# Designing a minibinder against a Cytophagales tetratricopeptide repeat protein

The target is a tetratricopeptide repeat protein from Cytophagales.

Target sequence: MSMKHLDRVKELLNYIEKEPENPFNLYALALEYQYQDKEKASFYFNKLLTEHKDYLATYYHAALFFANEEKLQKADKIFSDGIELAKAQNNLHAKKELENAYLNFQFEND

Starting binder sequence: SEEIEELLGKFTPEQLEKLSEKLPEAIAHMEAVADAFGFTPEQRALFILINTFSFIIYMKKKLDQ

Computed backbone of the complex, before any changes:
Amino acid sequence: MSMKHLDRVKELLNYIEKEPENPFNLYALALEYQYQDKEKASFYFNKLLTEHKDYLATYYHAALFFANEEKLQKADKIFSDGIELAKAQNNLHAKKELENAYLNFQFEND
Amino acid sequence: SEEIEELLGKFTPEQLEKLSEKLPEAIAHMEAVADAFGFTPEQRALFILINTFSFIIYMKKKLDQ
């Protein structure tokens, strides 16, 4: 773990304290950990999925993360929930990105 | 950044060539995802930085296999 990675984590933790209702900081922290501390990444992705269900960006990276962790049923649900949320938000661009990722996930794990 | 340069120093020349082939496509994809989610300029910059670093780490682990 580099000194710059640790500095970013500390800054993100500070931002979370200042803005506990801003899910981007939790999301960025999950991304920081996803290849370096899988338990912490899982914790922050799950926190987003339970406490910030309307934060659409979560679904893209959380689904990929859990698929990589071989939690395929969970990844499938996150992809499908994210696509339905993108529809509900009228976000056609995000819906397309999630659908492309989901198709690739389905192809790799059929 | 200095952190990315340090990580790249761990790559062999052959690994760097493979990374250079994949990285532009990965960054373009990160930008498309960022556009989809409506980040502020500061959030977008942080998002791209974090994901670029994570992608390079991912590639190093994959290429070391």
């Amino acid at each position: 773990m580099s000194m710059k990675h640790l500095d970013r984590v500390k800054e993100l933790l500070n931002y979370i304290e200042k803005e506990p209702e801003n899910p981007f900081n939790l999301y960025a922290l999950a991304l920081e950990y996803q290849y370096q501390d899988k338990e912490k990444a899982s914790f922050y992705f799950n926190k987003l999925l339970t406490e910030h269900k309307d934060y659409l960006a979560t679904y893209y990276h959380a689904a990929l993360f859990f698929a990589n962790e071989e939690k395929l049923q969970k990844a499938d649900k996150i992809f499908s929930d994210g696509i339905e949320l993108a529809k509900a938000q009228n976000n056609l661009h995000a819906k397309k990105e999630l659908e492309n990722a989901y198709l690739n996930f389905q192809f790799e794990n059929d | 950044s200095e952190e990315i340069e340090e990580l790249l120093g761990k790559f062999t020349p052959e690994q760097l060539e493979k990374l250079s082939e994949k990285l532009p496509e990965a960054i373009a994809h990160m930008e498309a995802v960022a556009d989809a989610f409506g980040f502020t300029p500061e959030q977008r910059a942080l998002f791209i930085l974090i994901n670029t670093f994570s992608f390079i780490i991912y590639m190093k682990k994959k290429l070391d296999q």

All structures and outcomes here are computed predictions of the interface, and none has been checked by experiment.

## Helix 3 and the target's H61 and F24

Trial 1 makes the mutation N51->Q in the binder's helix 3, where the asparagine only grazes target L31, Q34 and H61. The variant is a better predicted binder than the start and becomes the current lead. Q51 brushes the same residues just as lightly, so the contacts do not explain the gain, although the longer side chain may bring its amide within easier reach of the target.

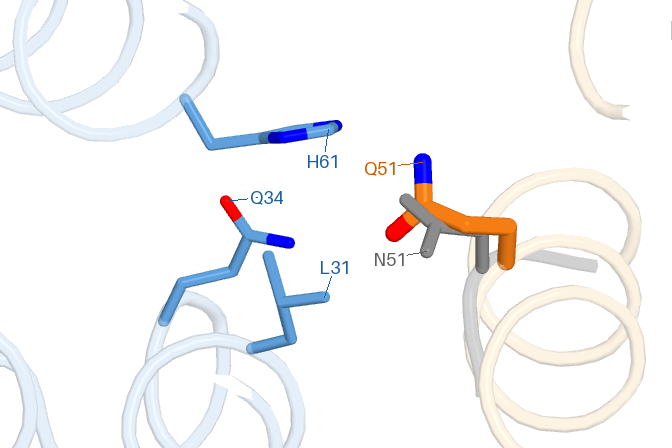
N51->Q beside target L31, Q34 and H61, with the old side chain in gray, the new one in orange and target residues in blue. The close-ups each come from a single predicted structure, whose polar contacts are dashed; the text counts only contacts that most of the models share.

Trial 2 tests Q43->Y, earlier in the same helix, where the glutamine rests against target F24. The calculation strongly disfavors it, and Q43 stays. The complex can no longer be modelled with confidence, so there are no new contacts to inspect. A rigid aromatic ring may be a poor substitute here for a flexible, polar side chain.

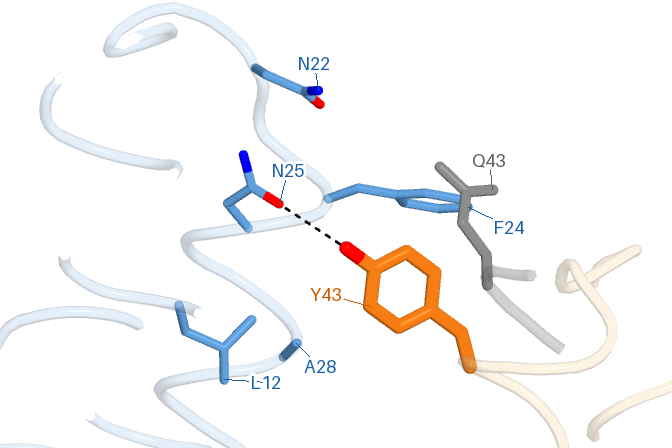
Q43->Y with target L12, N22, F24, N25 and A28.

## The edges of the interface and the surface beyond

In trial 3, K10->E reverses the charge of a helix 1 residue that has no lasting contact with the target. The prediction hardly moves, and the mutation is not kept. E10 also finds no partner, which probably explains why its charge matters so little.

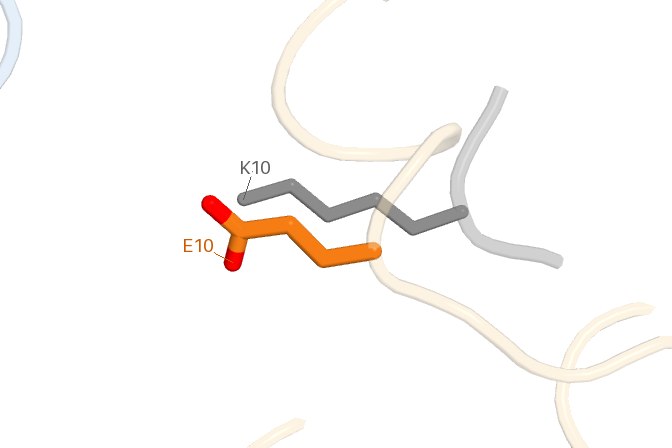
K10->E, with no target residue near enough to be drawn.

Trial 4 introduces E3->Q. Binder E3 forms a salt bridge with target R8, lies against K4, and hydrogen-bonds to S2 and the backbone of H5. The variant scores about level with the current lead, which retains E3. Q3 preserves only the contact with target K4, suggesting that the polar interactions add little, perhaps because water competes for them.

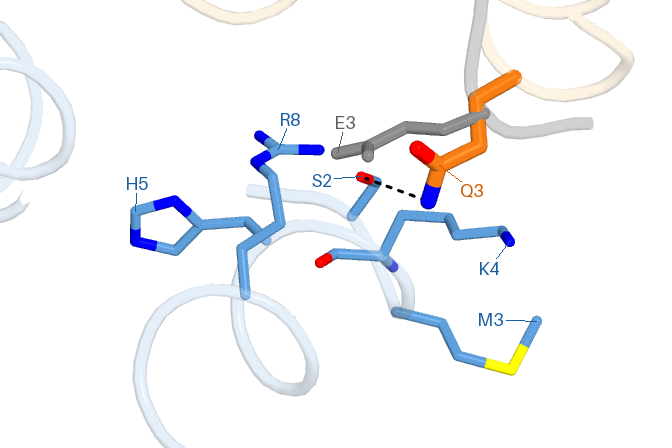
E3->Q with target S2, M3, K4, H5 and R8.

Trial 5, S54->T, adds a methyl group to a helix 3 serine that sits against target Y35. The predicted effect is negligible, so S54 remains. Threonine meets the same tyrosine, and its extra bulk appears to be tolerated without contributing anything.

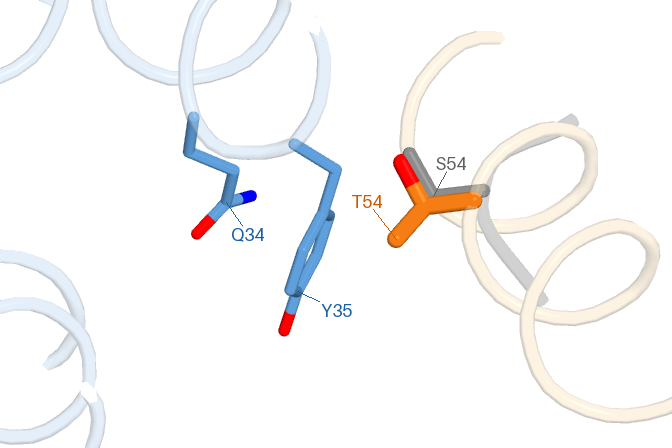
S54->T beside target Q34 and Y35.

Trial 6 makes S20->N at a helix 2 position that does not consistently touch the target. The calculation has no real preference, and the current lead stands. N20 likewise makes no sustained contact, consistent with a site outside the interface.

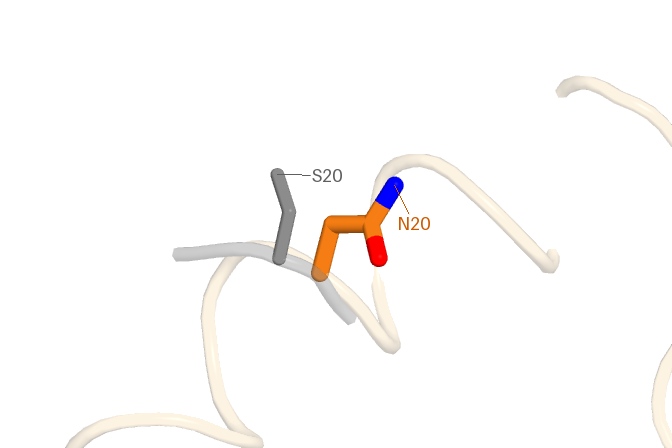
S20->N, with no target residue close enough to show.

## Contacts with the target's F24, N-terminus and Y60

Trial 7 returns to the binder glutamine that lies on target F24, this time with Q43->W. The mutation is expected to hurt greatly and is dropped. As with tyrosine, no reliable bound arrangement emerges. Either the added bulk or the loss of the amide could be responsible.

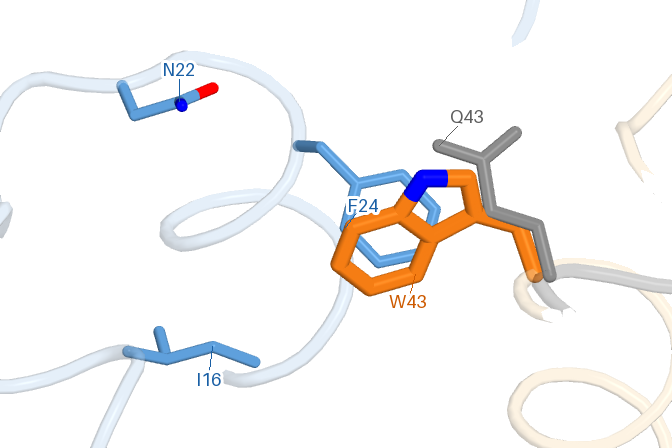
Q43->W with target I16, N22 and F24.

In trial 8, E3->H replaces the binder glutamate that pairs with target R8 and also contacts S2, K4 and H5. Predicted binding is essentially unchanged, and E3 is retained. Histidine keeps the contact with target K4 and the hydrogen bond to the H5 backbone, but loses S2 and R8. Together with the glutamine variant, this suggests that the salt bridge is dispensable.

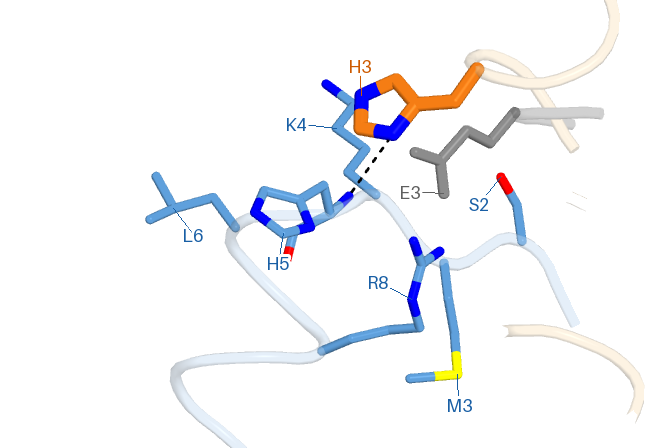
E3->H with target S2, M3, K4, H5, L6 and R8.

Trial 9 applies V33->L in helix 2, where the valine leans on target Y60. The variant scores far above the current lead and takes its place, carrying Q51 along. L33 touches both Y60 and E97 of the target, while binder H29 moves its hydrogen bond from Y60 to E97. The longer nonpolar side chain probably fills the space between these residues more completely, and the rearranged hydrogen bond may also contribute.

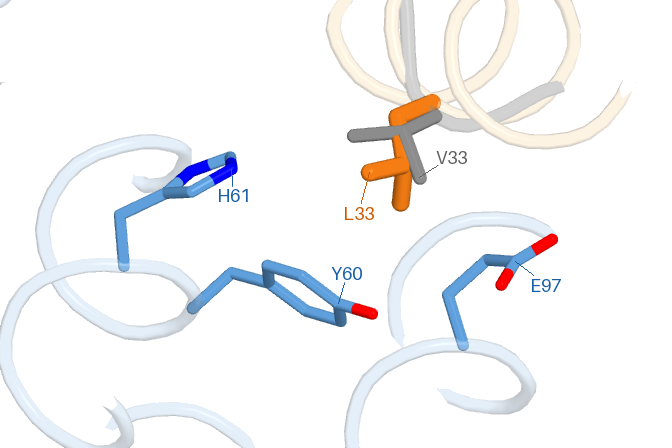
V33->L with target Y60, H61 and E97.

Trial 10 tries Q43->L, exchanging the binder glutamine next to target F24 for a nonpolar residue of similar size. The result is a much poorer predicted binder and is set aside. L43 still lies against F24, so the contacts do not account for the decline. Since leucine, tyrosine and tryptophan all fare badly, size alone is an unlikely cause, and the polar amide may be what this site needs.

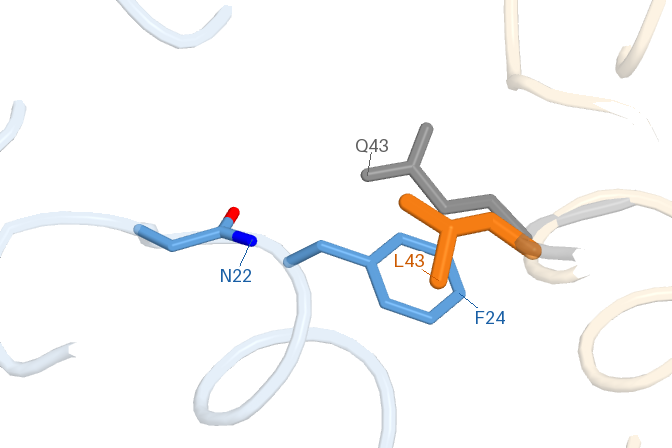
Q43->L beside target N22 and F24.

## Helix 2 against the target's Y60 and H93

Trial 11 makes L33->T, altering the binder leucine that spans target Y60 and E97. The predicted effect is strongly negative, and L33 stays. T33 merely grazes target H61. Binder H29 now rests on Y60, but binder F37 loses its contact with that ring, and binder E3 loses its hydrogen bond to the target H5 backbone. A short, partly polar side chain seems to leave the site underfilled and unsettle its neighbors.

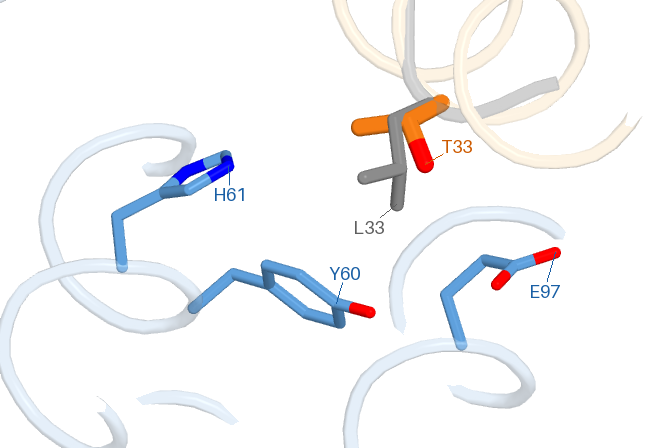
L33->T with target Y60, H61 and E97.

Trial 12 tests F37->D one helical turn away, where the binder's phenyl ring nestles among target L56, A57, Y60 and A94. This variant scores far below the current lead and is discarded. The calculation cannot place it on the target with any confidence. The likely reason is that aspartate removes a broad nonpolar surface and puts a charge in a hydrophobic pocket, where shedding water is costly.

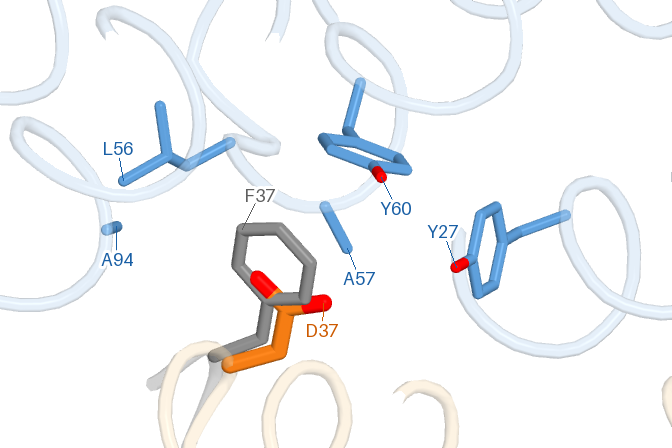
F37->D with target Y27, L56, A57, Y60 and A94.

In trial 13, D35->A trims a binder aspartate that touches and hydrogen-bonds to target H93. It is expected neither to help nor to hurt appreciably, and is not carried forward. A35 has no persistent target contact, which suggests that the hydrogen bond is worth little more than the bonds to water that replace it.

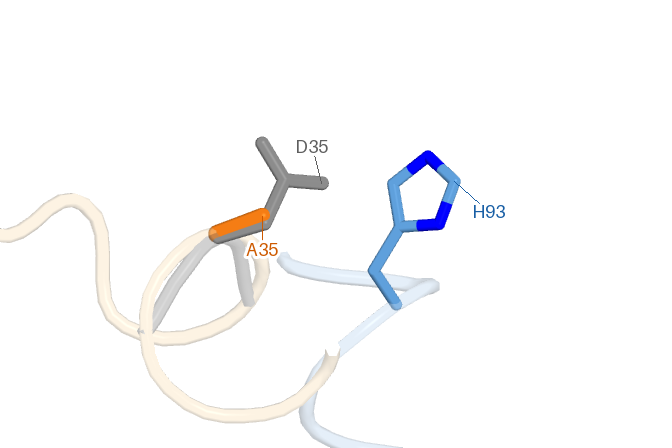
D35->A beside target H93.

## Around the target's Y35 and E97

Trial 14 places Y58->R in helix 3, where the binder tyrosine makes only glancing contact with target Y35. The calculation favors the mutation, and R58 joins Q51 and L33 in the current lead. Arginine settles against Y35, although binder E3 loses its hydrogen bond to the target H5 backbone. The long, flexible side chain may fit the ring more easily, and its positive charge could interact favorably with the aromatic face.

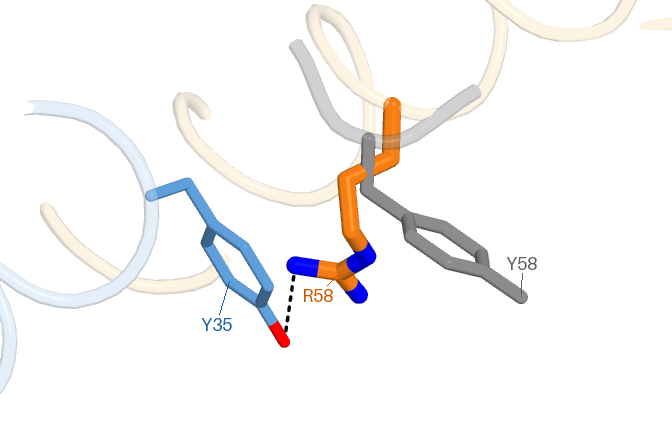
Y58->R beside target Y35.

Trial 15, A32->S, adds a hydroxyl to a helix 2 alanine that lightly brushes target H93 and E97. The two designs come out about even, so A32 is kept. S32 hydrogen-bonds to both residues, with a backbone hydrogen bond to H93 as well, and binder L46 gains contact with target F24. The new bonds may only repay the cost of taking polar groups out of water.

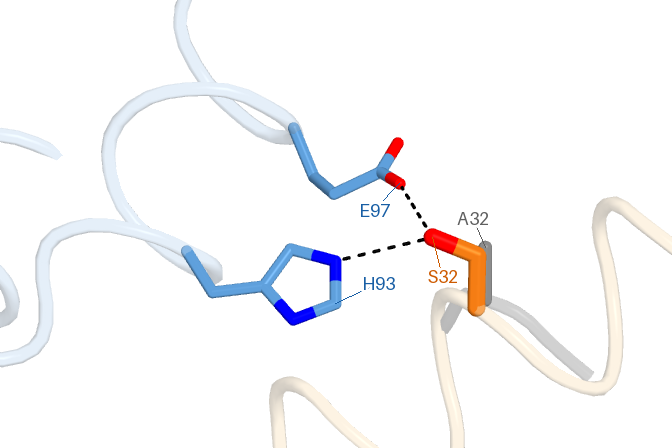
A32->S with target H93 and E97.

Trial 16 makes L33->N, putting an amide of similar shape in place of the binder leucine that contacts target Y60 and E97. It is heavily disfavored by the calculation, and leucine is retained. N33 still meets Y60 and hydrogen-bonds to E97, but the current lead's hydrogen bonds from binder H29 to target E97 and from binder Q51 to target H61 disappear. Alongside valine and threonine, this suggests that position 33 needs both reach and nonpolar character.

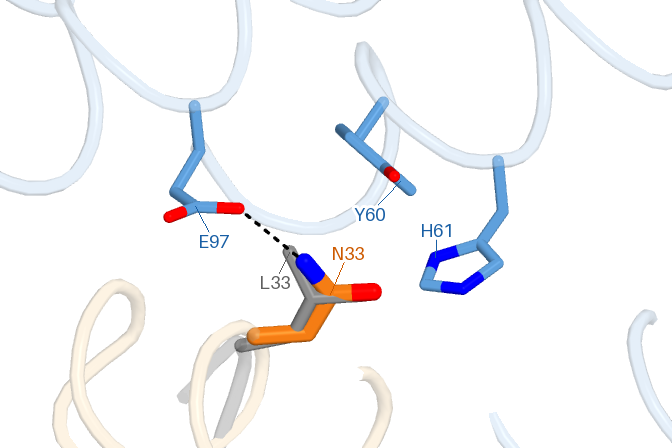
L33->N with target Y60, H61 and E97.

## The interface as a whole

The best design of the series combines N51->Q, V33->L and Y58->R. It is a far better predicted binder than the start, and its interface is modelled with confidence.

Final binder sequence: SEEIEELLGKFTPEQLEKLSEKLPEAIAHMEALADAFGFTPEQRALFILIQTFSFIIRMKKKLDQ

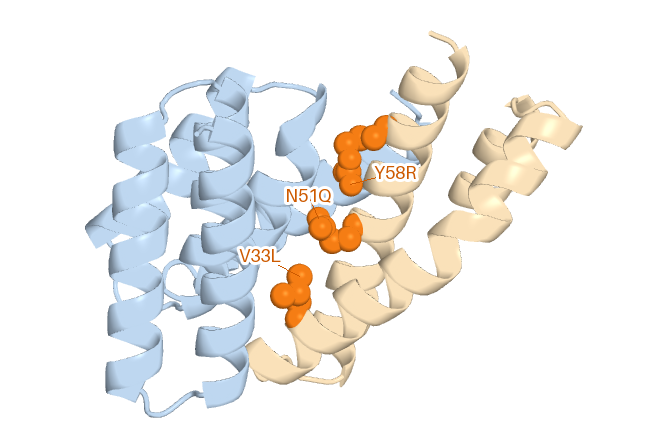
The final complex, with the target in pale blue, the binder in pale orange and the side chains that differ from the start as orange spheres.

The predictions favor a binder with a well-filled hydrophobic center. On helix 2, position 33 does best with leucine, which reaches target Y60 and E97, while F37 occupies the pocket formed by target L56, A57, Y60 and A94. Binder F39, F47 and I50 extend this surface across target F24, Y27, A28 and L31, though no trial tests their importance. On helix 3, the calculation prefers glutamine at 43 beside target F24, glutamine at 51 within hydrogen-bonding reach of target H61, and arginine at 58 against target Y35.

The changes predicted to be most harmful are a shorter or polar side chain at binder position 33, aspartate at 37, and an aromatic residue or leucine at 43. The substitutions tried at 3, 10, 20, 32, 35 and 54 make little difference, even where they add or remove hydrogen bonds. For this target, the predictions favor close nonpolar packing around its Y60, with binder Q43 preserved, over extra polar contacts at the rim.